User: What is the target?

Reply: It is a Sphingomonas protein containing an IclR-type helix-turn-helix domain, and the sequence may cover just one domain.

User: Where does the nanobody sit? Here are the sequences.

Target: MLPKELFAEPGWDLLLELFVADSNGHRLTARDVSDRANIPPTVLSRWLIHLTEIGFIVGDGDGNLDDLLTLSGKALDSIESVMSKANDLREAVS

Starting nanobody: EVQLVESGGGLVQAGGSLRLSCVASGIIDSNDDMAWYRQPPGNERDWVATILPIGPLYADSVKGRFTVSRDNAKNTLYLQMNSLEPEDTATYYCWDLTADIWGQGTLVTVSS

Computed backbone of the complex, before any changes:
């Protein structure tokens, strides 16, 4: 049983799941993300609305959990930038 | 009951700087995802920045000029705005995305 604390970073967990899937040539549904990242559906829905609003997710979801989520080029660039800075910090201290 | 209150807005000349504060009236989790949005007069609300525990994400229009930071001891989120332009004129809102709580906003007016 996973502790509730494992959902403390739902925004990053959601983005990372989608990013990794995209890097492997795959797309995930909202249901897939909820299951993989252990994000409660209500929290996930709020994040998806935000990500759609800021242009990180493109395409249209009709509220169906089985619709595929697509990261925009803007989102891919932003996530790569964050990951690159985190990796540089790790190498600097190792 | 948790409320977010923005402050620090005002009138500033182009090229100037301003620091906005977003203070929580209750306890917010230091790991909560937070965001800054702005609404220019007569326009839709625009995303400014999203603050994740791993680091911030910025809209292209503010990248390099705006910096977000968080002081968990004071339950306060900051937005440092440098090199302000008239197009930055807007009401600025903070949002605790994890708790789904919005502030009421603080007006920033940048004169040319």
């Amino acid at each position: 049983m996973l502790p509730k604390e494992l959902f403390a970073e739902p925004g990053w967990d959601l983005l990372l799941e989608l990013f990794v899937a995209d890097s492997n040539g795959h797309r995930l549904t909202a249901r897939d993300v909820s299951d993989r990242a252990n994000i409660p559906p209500t929290v996930l829905s709020r994040w998806l609305i935000h990500l759609t609003e800021i242009g990180f997710i493109v395409g249209d979801g009709d509220g169906n959990l089985d619709d595929l989520l697509t990261l925009s080029g803007k989102a891919l660039d932003s996530i790569e930038s964050v990951m690159s800075k985190a990796n540089d910090l790790r190498e600097a201290v190792s | 009951e948790v409320q977010l209150v923005e402050s620090g807005g005002g009138l500033v000349q182009a090229g100037g700087s301003l620091r906005l504060s977003c203070v929580a009236s209750g306890i917010i989790d230091s790991n909560d995802d937070m965001a800054w949005y702005r609404q220019p007069p007569g326009n839709e609300r625009d995303w400014v920045a999203t603050i994740l525990p791993i680091g911030p994400l910025y809209a292209d229009s503010v990248k390099g000029r705006f910096t977000v930071s968080r002081d968990n001891a004071k339950n306060t989120l900051y937005l440092q705005m440098n090199s302000l332009e008239p197009e930055d004129t807007a009401t600025y809102y903070c949002w605790d995305l994890t708790a789904d709580i919005w502030g009421q906003g603080t007006l920033v007016t940048v004169s040319s």

Reply: The site is mostly helical, including target Trp12, Arg46, Trp47, His50 and Val82, with Glu9 and Phe56 in loops. Numbering runs sequentially along each chain, not by an antibody scheme. All structures and binding effects here are computed, not measured, and may be mistaken.

User: What happens with binder isoleucine 54 to tyrosine and leucine 97 to glutamine?

Reply: The modelled interaction gets weaker. Ile54 in CDR2 lies against target Trp12 and Val82, while Leu97 in CDR3 touches target Trp47 and His50 and hydrogen-bonds to Arg46 through its backbone. The variant has no reliable placement, and either swap could be responsible.

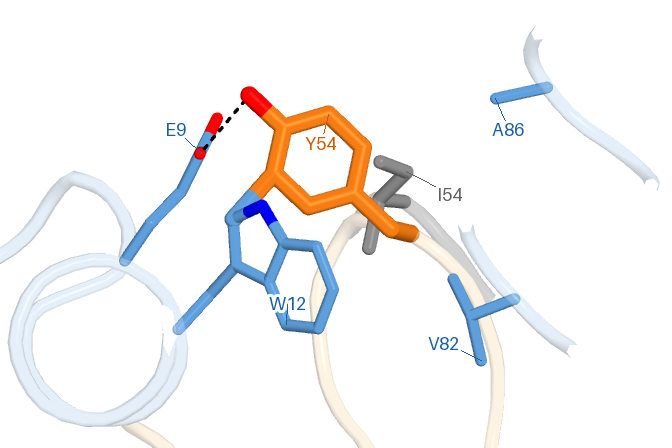
Isoleucine 54 to tyrosine near target Trp12 and Val82, with the old side chain gray, the new one orange and target residues blue. Throughout, dashed lines are the polar contacts of just the one model drawn; the text goes by what most predictions agree on, which may be fewer bonds.

User: And leucine 57 to lysine, with leucine 97 to glutamine?

Reply: This variant underperforms in silico, with no dependable pose. Leu57 in CDR2 rests on target Phe56 and Ser78, so both swaps put polar groups where leucines meet aromatic rings, which may be costly.

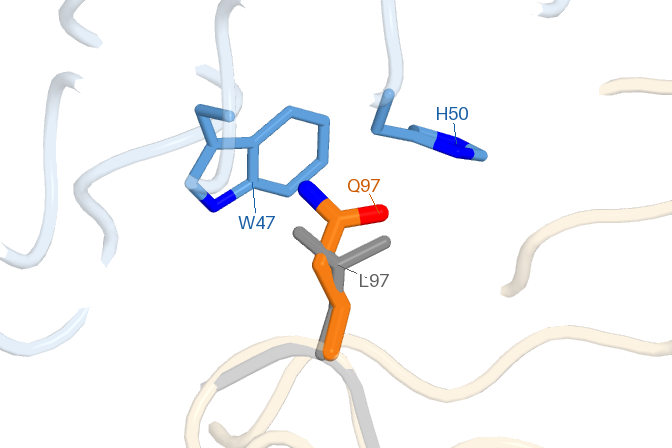
Leucine 97 to glutamine, overlaid on the earlier pose beside target Trp47 and His50.

User: What about proline 53 to lysine and threonine 98 to glutamine?

Reply: The score is about level, so the incumbent, the best design so far, stays. Lys53 keeps proline's contact with target Glu9 and adds a backbone hydrogen bond. Gln98 retains the backbone bond to target Arg46 and reaches Pro10. These additions bring no evident gain.

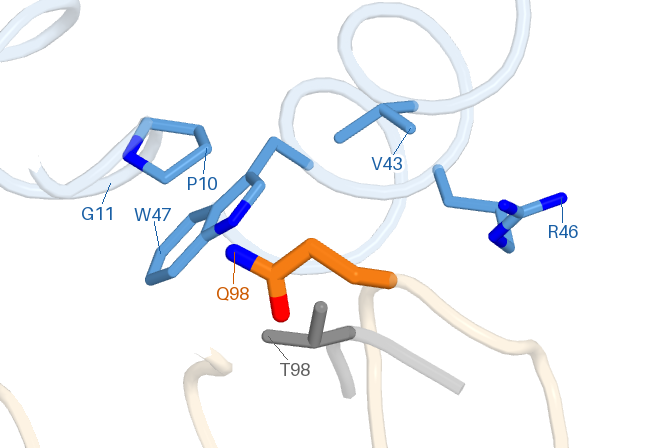
Threonine 98 to glutamine near target Pro10 and Arg46.

User: Leucine 97 to arginine, alone?

Reply: It is inferior by the score. Leucine's fit against target Trp47 and His50 gives way to an uncertain pose. A long, charged side chain probably suits this aromatic patch poorly, especially near the positive target Arg46.

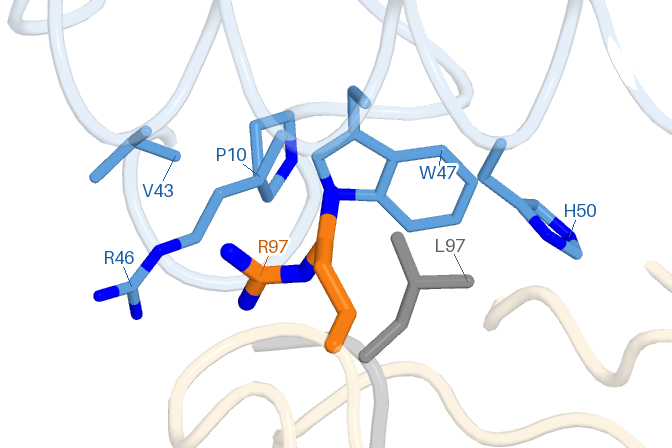
Leucine 97 to arginine beside target Arg46, Trp47 and His50.

User: How does isoleucine 54 to valine do?

Reply: The modelled interaction is essentially unchanged, and the incumbent remains. Valine still meets target Trp12 and Val82, so isoleucine's extra carbon seems dispensable.

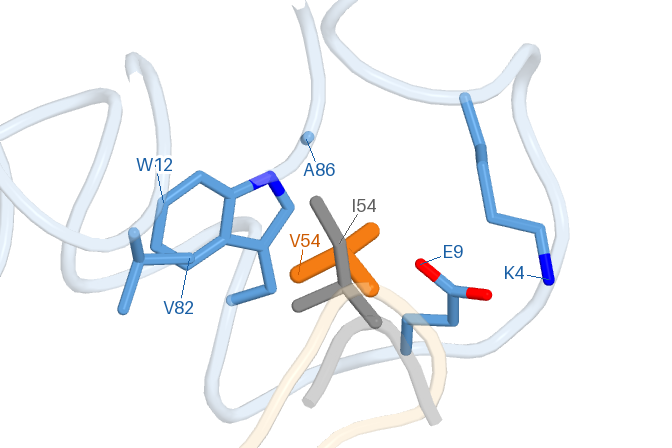
Isoleucine 54 to valine near target Trp12 and Val82.

User: Leucine 57 to phenylalanine, with leucine 97 to asparagine?

Reply: In silico, the pair underperforms. With no trustworthy pose, neither Leu57's contact with target Phe56 nor Leu97's with target Trp47 has a clear replacement. The result fits a dislike of polarity at 97, though the bulkier Phe57 could contribute.

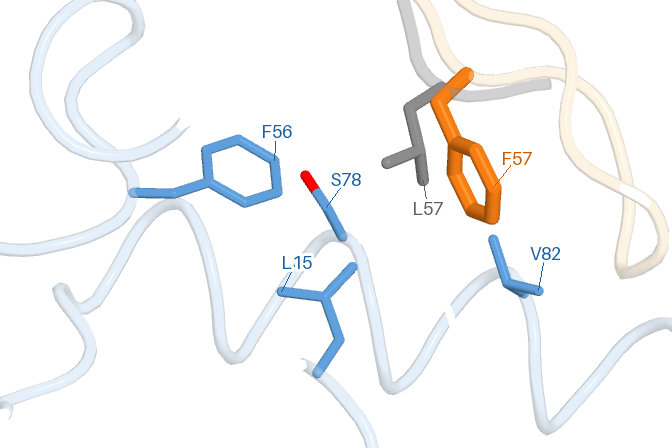
Leucine 57 to phenylalanine, overlaid on the earlier pose near target Phe56 and Ser78.

User: Proline 53 to histidine and tryptophan 95 to tyrosine?

Reply: The variant roughly ties by the score and is not kept. His53 trades packing on target Glu9 for a backbone hydrogen bond, and binder Leu52 now touches Glu9. Tyr95 loses tryptophan's contacts with target Arg46 and His50, and binder Asp33 loses its bond to target Trp47. Gains and losses may cancel.

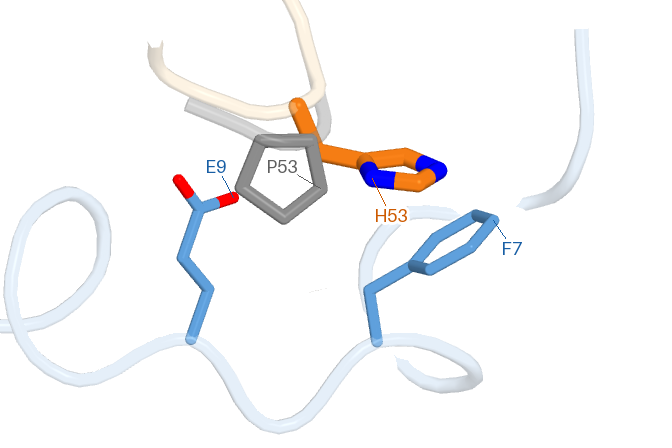
Proline 53 to histidine beside target Phe7 and Glu9.

User: What about aspartate 33 to alanine and leucine 97 to isoleucine?

Reply: The modelled interaction gets stronger, making this the incumbent. Ala33 in CDR1 gives up hydrogen bonds to target Gly11 and Trp47 but still touches the tryptophan, and Ile97 keeps leucine's contacts. The pose shifts: binder Trp47 reaches target Glu53, binder Ile54 reaches Phe56, and Thr98 bonds to Glu9. Removing a charge near target Glu9 may help, but neither swap is isolated.

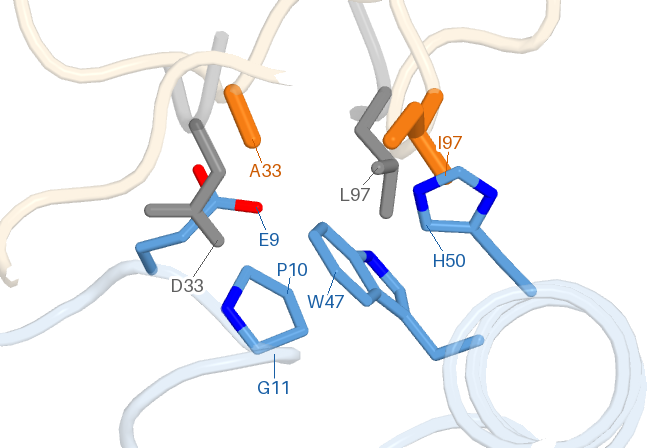
Leucine 97 to isoleucine and aspartate 33 to alanine, near target Glu9, Trp47 and His50.

User: Asparagine 31 to glutamate, with threonine 50 to isoleucine?

Reply: This is far inferior by the score. In the incumbent, Asn31 hydrogen-bonds to the backbone of target Glu5, and Thr50 to target His50. The variant finds no convincing pose, perhaps because Glu31 brings negative charge to an acidic stretch, or because Ile50 lacks a hydroxyl.

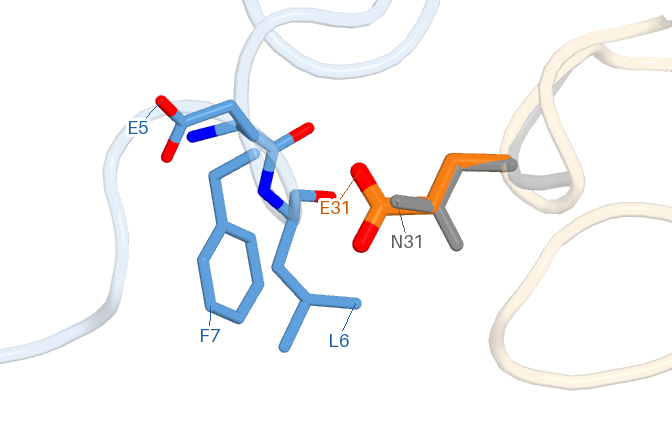
Asparagine 31 to glutamate, overlaid on the earlier pose near target Glu5, Leu6 and Phe7.

User: Proline 53 to valine and isoleucine 54 to valine?

Reply: Together they outperform the incumbent in silico and replace it. Pro53 has no steady contact in the shifted pose, whereas Val53 reaches target Trp12. Val54 keeps target Trp12, Phe56 and Val82 and adds Ser78, although binder Thr98 loses its bond to Glu9. Compact hydrophobic side chains seem to suit this patch.

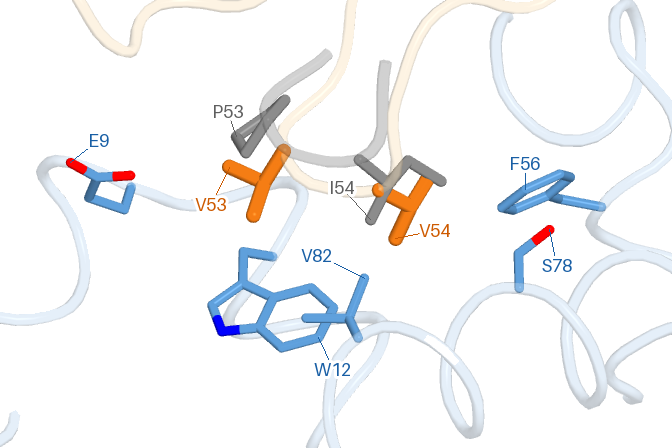
Isoleucine 54 to valine and proline 53 to valine, near target Trp12, Phe56, Ser78 and Val82.

User: Leucine 52 to valine, with aspartate 100 to glycine?

Reply: The modelled interaction weakens. Val52 keeps target Trp47 and adds Glu9, but Gly100 only grazes target Arg46, where aspartate forms a salt bridge. Binder Ile97 gains contact with Arg46, while Val54 leaves Phe56 and Ser78. The missing charge pair is one plausible cause.

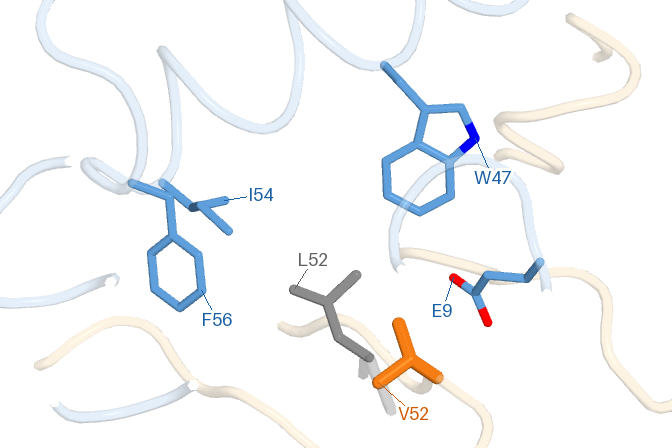
Leucine 52 to valine near target Glu9 and Trp47.

User: Asparagine 31 to glutamine and aspartate 100 to glutamate?

Reply: The variant underperforms badly in silico. Gln31 loses a faint contact with target Glu9, and Glu100, despite its charge, makes no salt bridge with target Arg46. The pose moves, bringing binder Leu52 and Val53 to Glu9 but taking Val54 off Phe56 and Ser78. Side-chain length may matter as well as charge.

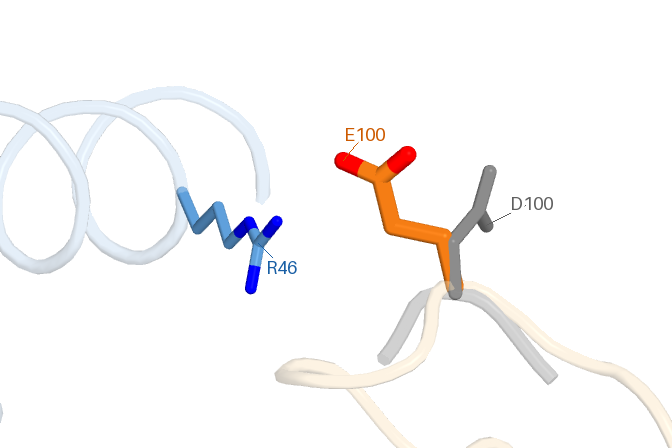
Aspartate 100 to glutamate beside target Arg46, with the old binder overlaid on the new pose.

User: Aspartate 29 to serine and leucine 52 to isoleucine?

Reply: The score hardly moves, so neither is carried forward. Position 29 in CDR1 has no steady target contact either way, and Ile52 meets target Trp47 as leucine does. Binder Trp47 loses target Glu53 without apparent cost.

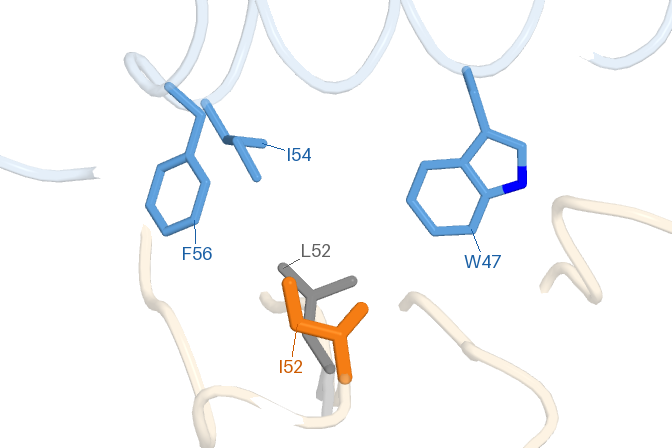
Leucine 52 to isoleucine near target Trp47, Ile54 and Phe56.

User: Threonine 50 to serine?

Reply: Serine is superior by the score and joins the incumbent. It keeps the hydrogen bond to target His50 while shedding threonine's packing against that ring, and binder Asn31 gains contact with target Glu5. The hydroxyl appears to be the useful part, and the methyl may crowd the histidine.

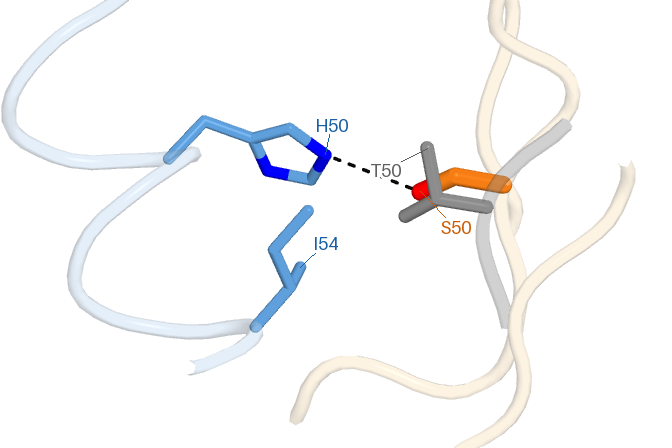
Threonine 50 to serine beside target His50 and Ile54.

User: Alanine 33 to proline, with isoleucine 97 to threonine?

Reply: The modelled interaction gets much weaker. Both original residues touch target Trp47, and the variant cannot be placed reliably. Proline may strain the backbone, and threonine again makes position 97 polar.

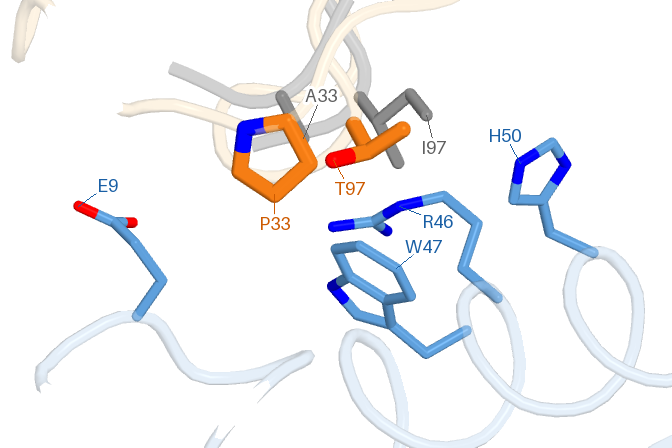
Isoleucine 97 to threonine and alanine 33 to proline, near target Arg46, Trp47 and His50.

User: Alanine 33 to phenylalanine and leucine 57 to aspartate?

Reply: By the score, this is greatly inferior. Phe33 keeps target Trp47 but loses Glu9, and Asp57 exchanges contact with target Phe56 for a salt bridge to Lys74. Some packing appears elsewhere, but binder Trp95 leaves target Arg46 and Asp100's salt bridge breaks. Bulk at 33 or charge at 57 may disturb the fit.

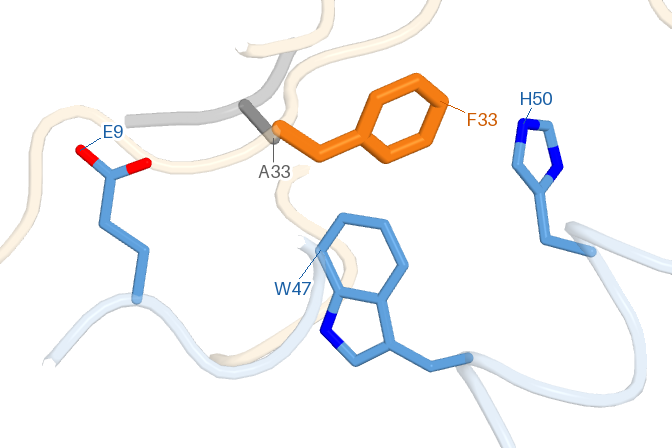
Alanine 33 to phenylalanine near target Glu9, Trp47 and His50.

User: Leucine 52 to histidine, with valine 53 to methionine?

Reply: The pair underperforms in silico. His52 keeps target Trp47, adds target Ile54 and hydrogen-bonds to target His50, while binder Ser50 loses its own bond there. Met53 keeps target Trp12 and reaches Leu6 but loses Glu9. The new contacts may merely displace better ones.

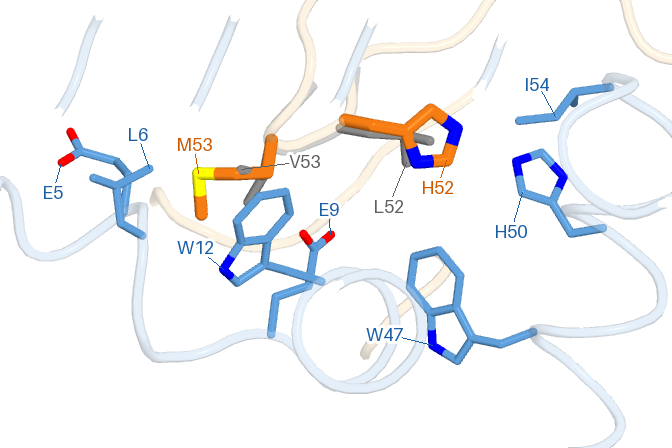
Valine 53 to methionine and leucine 52 to histidine, near target Leu6, Trp12, Trp47 and His50.

User: Aspartate 29 to serine and threonine 98 to asparagine?

Reply: The modelled interaction strengthens, and this becomes the incumbent. Ser29, like aspartate, has no steady contact, and binder Asn31 leaves target Glu5. Asn98 keeps the backbone bond to target Arg46, touches Pro10 and Trp47, and hydrogen-bonds to that tryptophan. This points toward the amide, though no variant tests it alone.

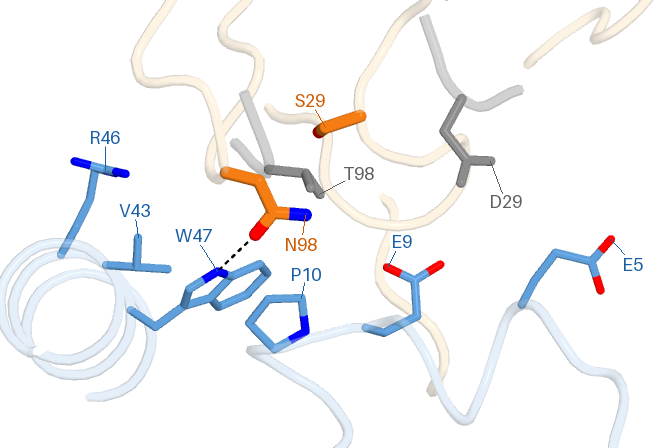
Threonine 98 to asparagine and aspartate 29 to serine, with target Pro10, Arg46 and Trp47.

User: Which design comes out best overall?

Reply: That one, which is far superior to the start by the score and has a confidently predicted interface. It carries Ser29, Ala33, Ser50, Val53, Val54, Ile97 and Asn98.

Final nanobody: EVQLVESGGGLVQAGGSLRLSCVASGIISSNDAMAWYRQPPGNERDWVASILVVGPLYADSVKGRFTVSRDNAKNTLYLQMNSLEPEDTATYYCWDINADIWGQGTLVTVSS

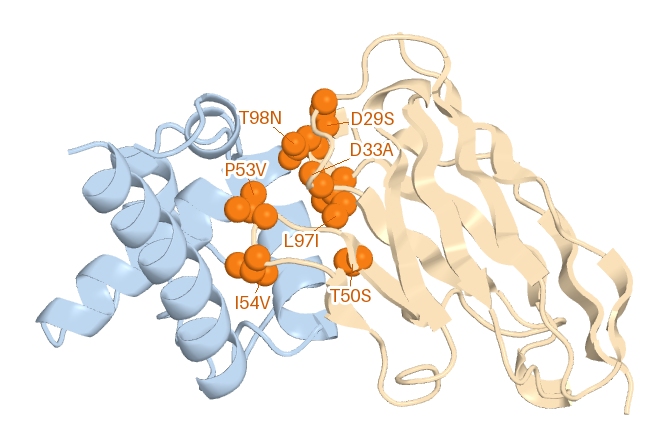
The final complex, with the target pale blue, the binder pale orange and side chains differing from the start as orange spheres.

User: What does this target want from a binder?

Reply: The predictions favor hydrophobic cover for its aromatic residues: Ala33, Leu52 and Ile97 on target Trp47, valines at 53 and 54 on target Trp12, and Leu57 on target Phe56. Around these, they favor short polar side chains: Ser50 bonding to target His50, Asn98 to target Trp47, and Asp100 pairing with target Arg46. Binder Tyr37 and Trp95 also contact target His50.

They disfavor polar or charged residues at binder position 97. More tentatively, since these swaps come in pairs, they argue against charge at 57, phenylalanine or proline at 33, longer side chains at 31, and losing the hydroxyl at 50 or the aspartate at 100.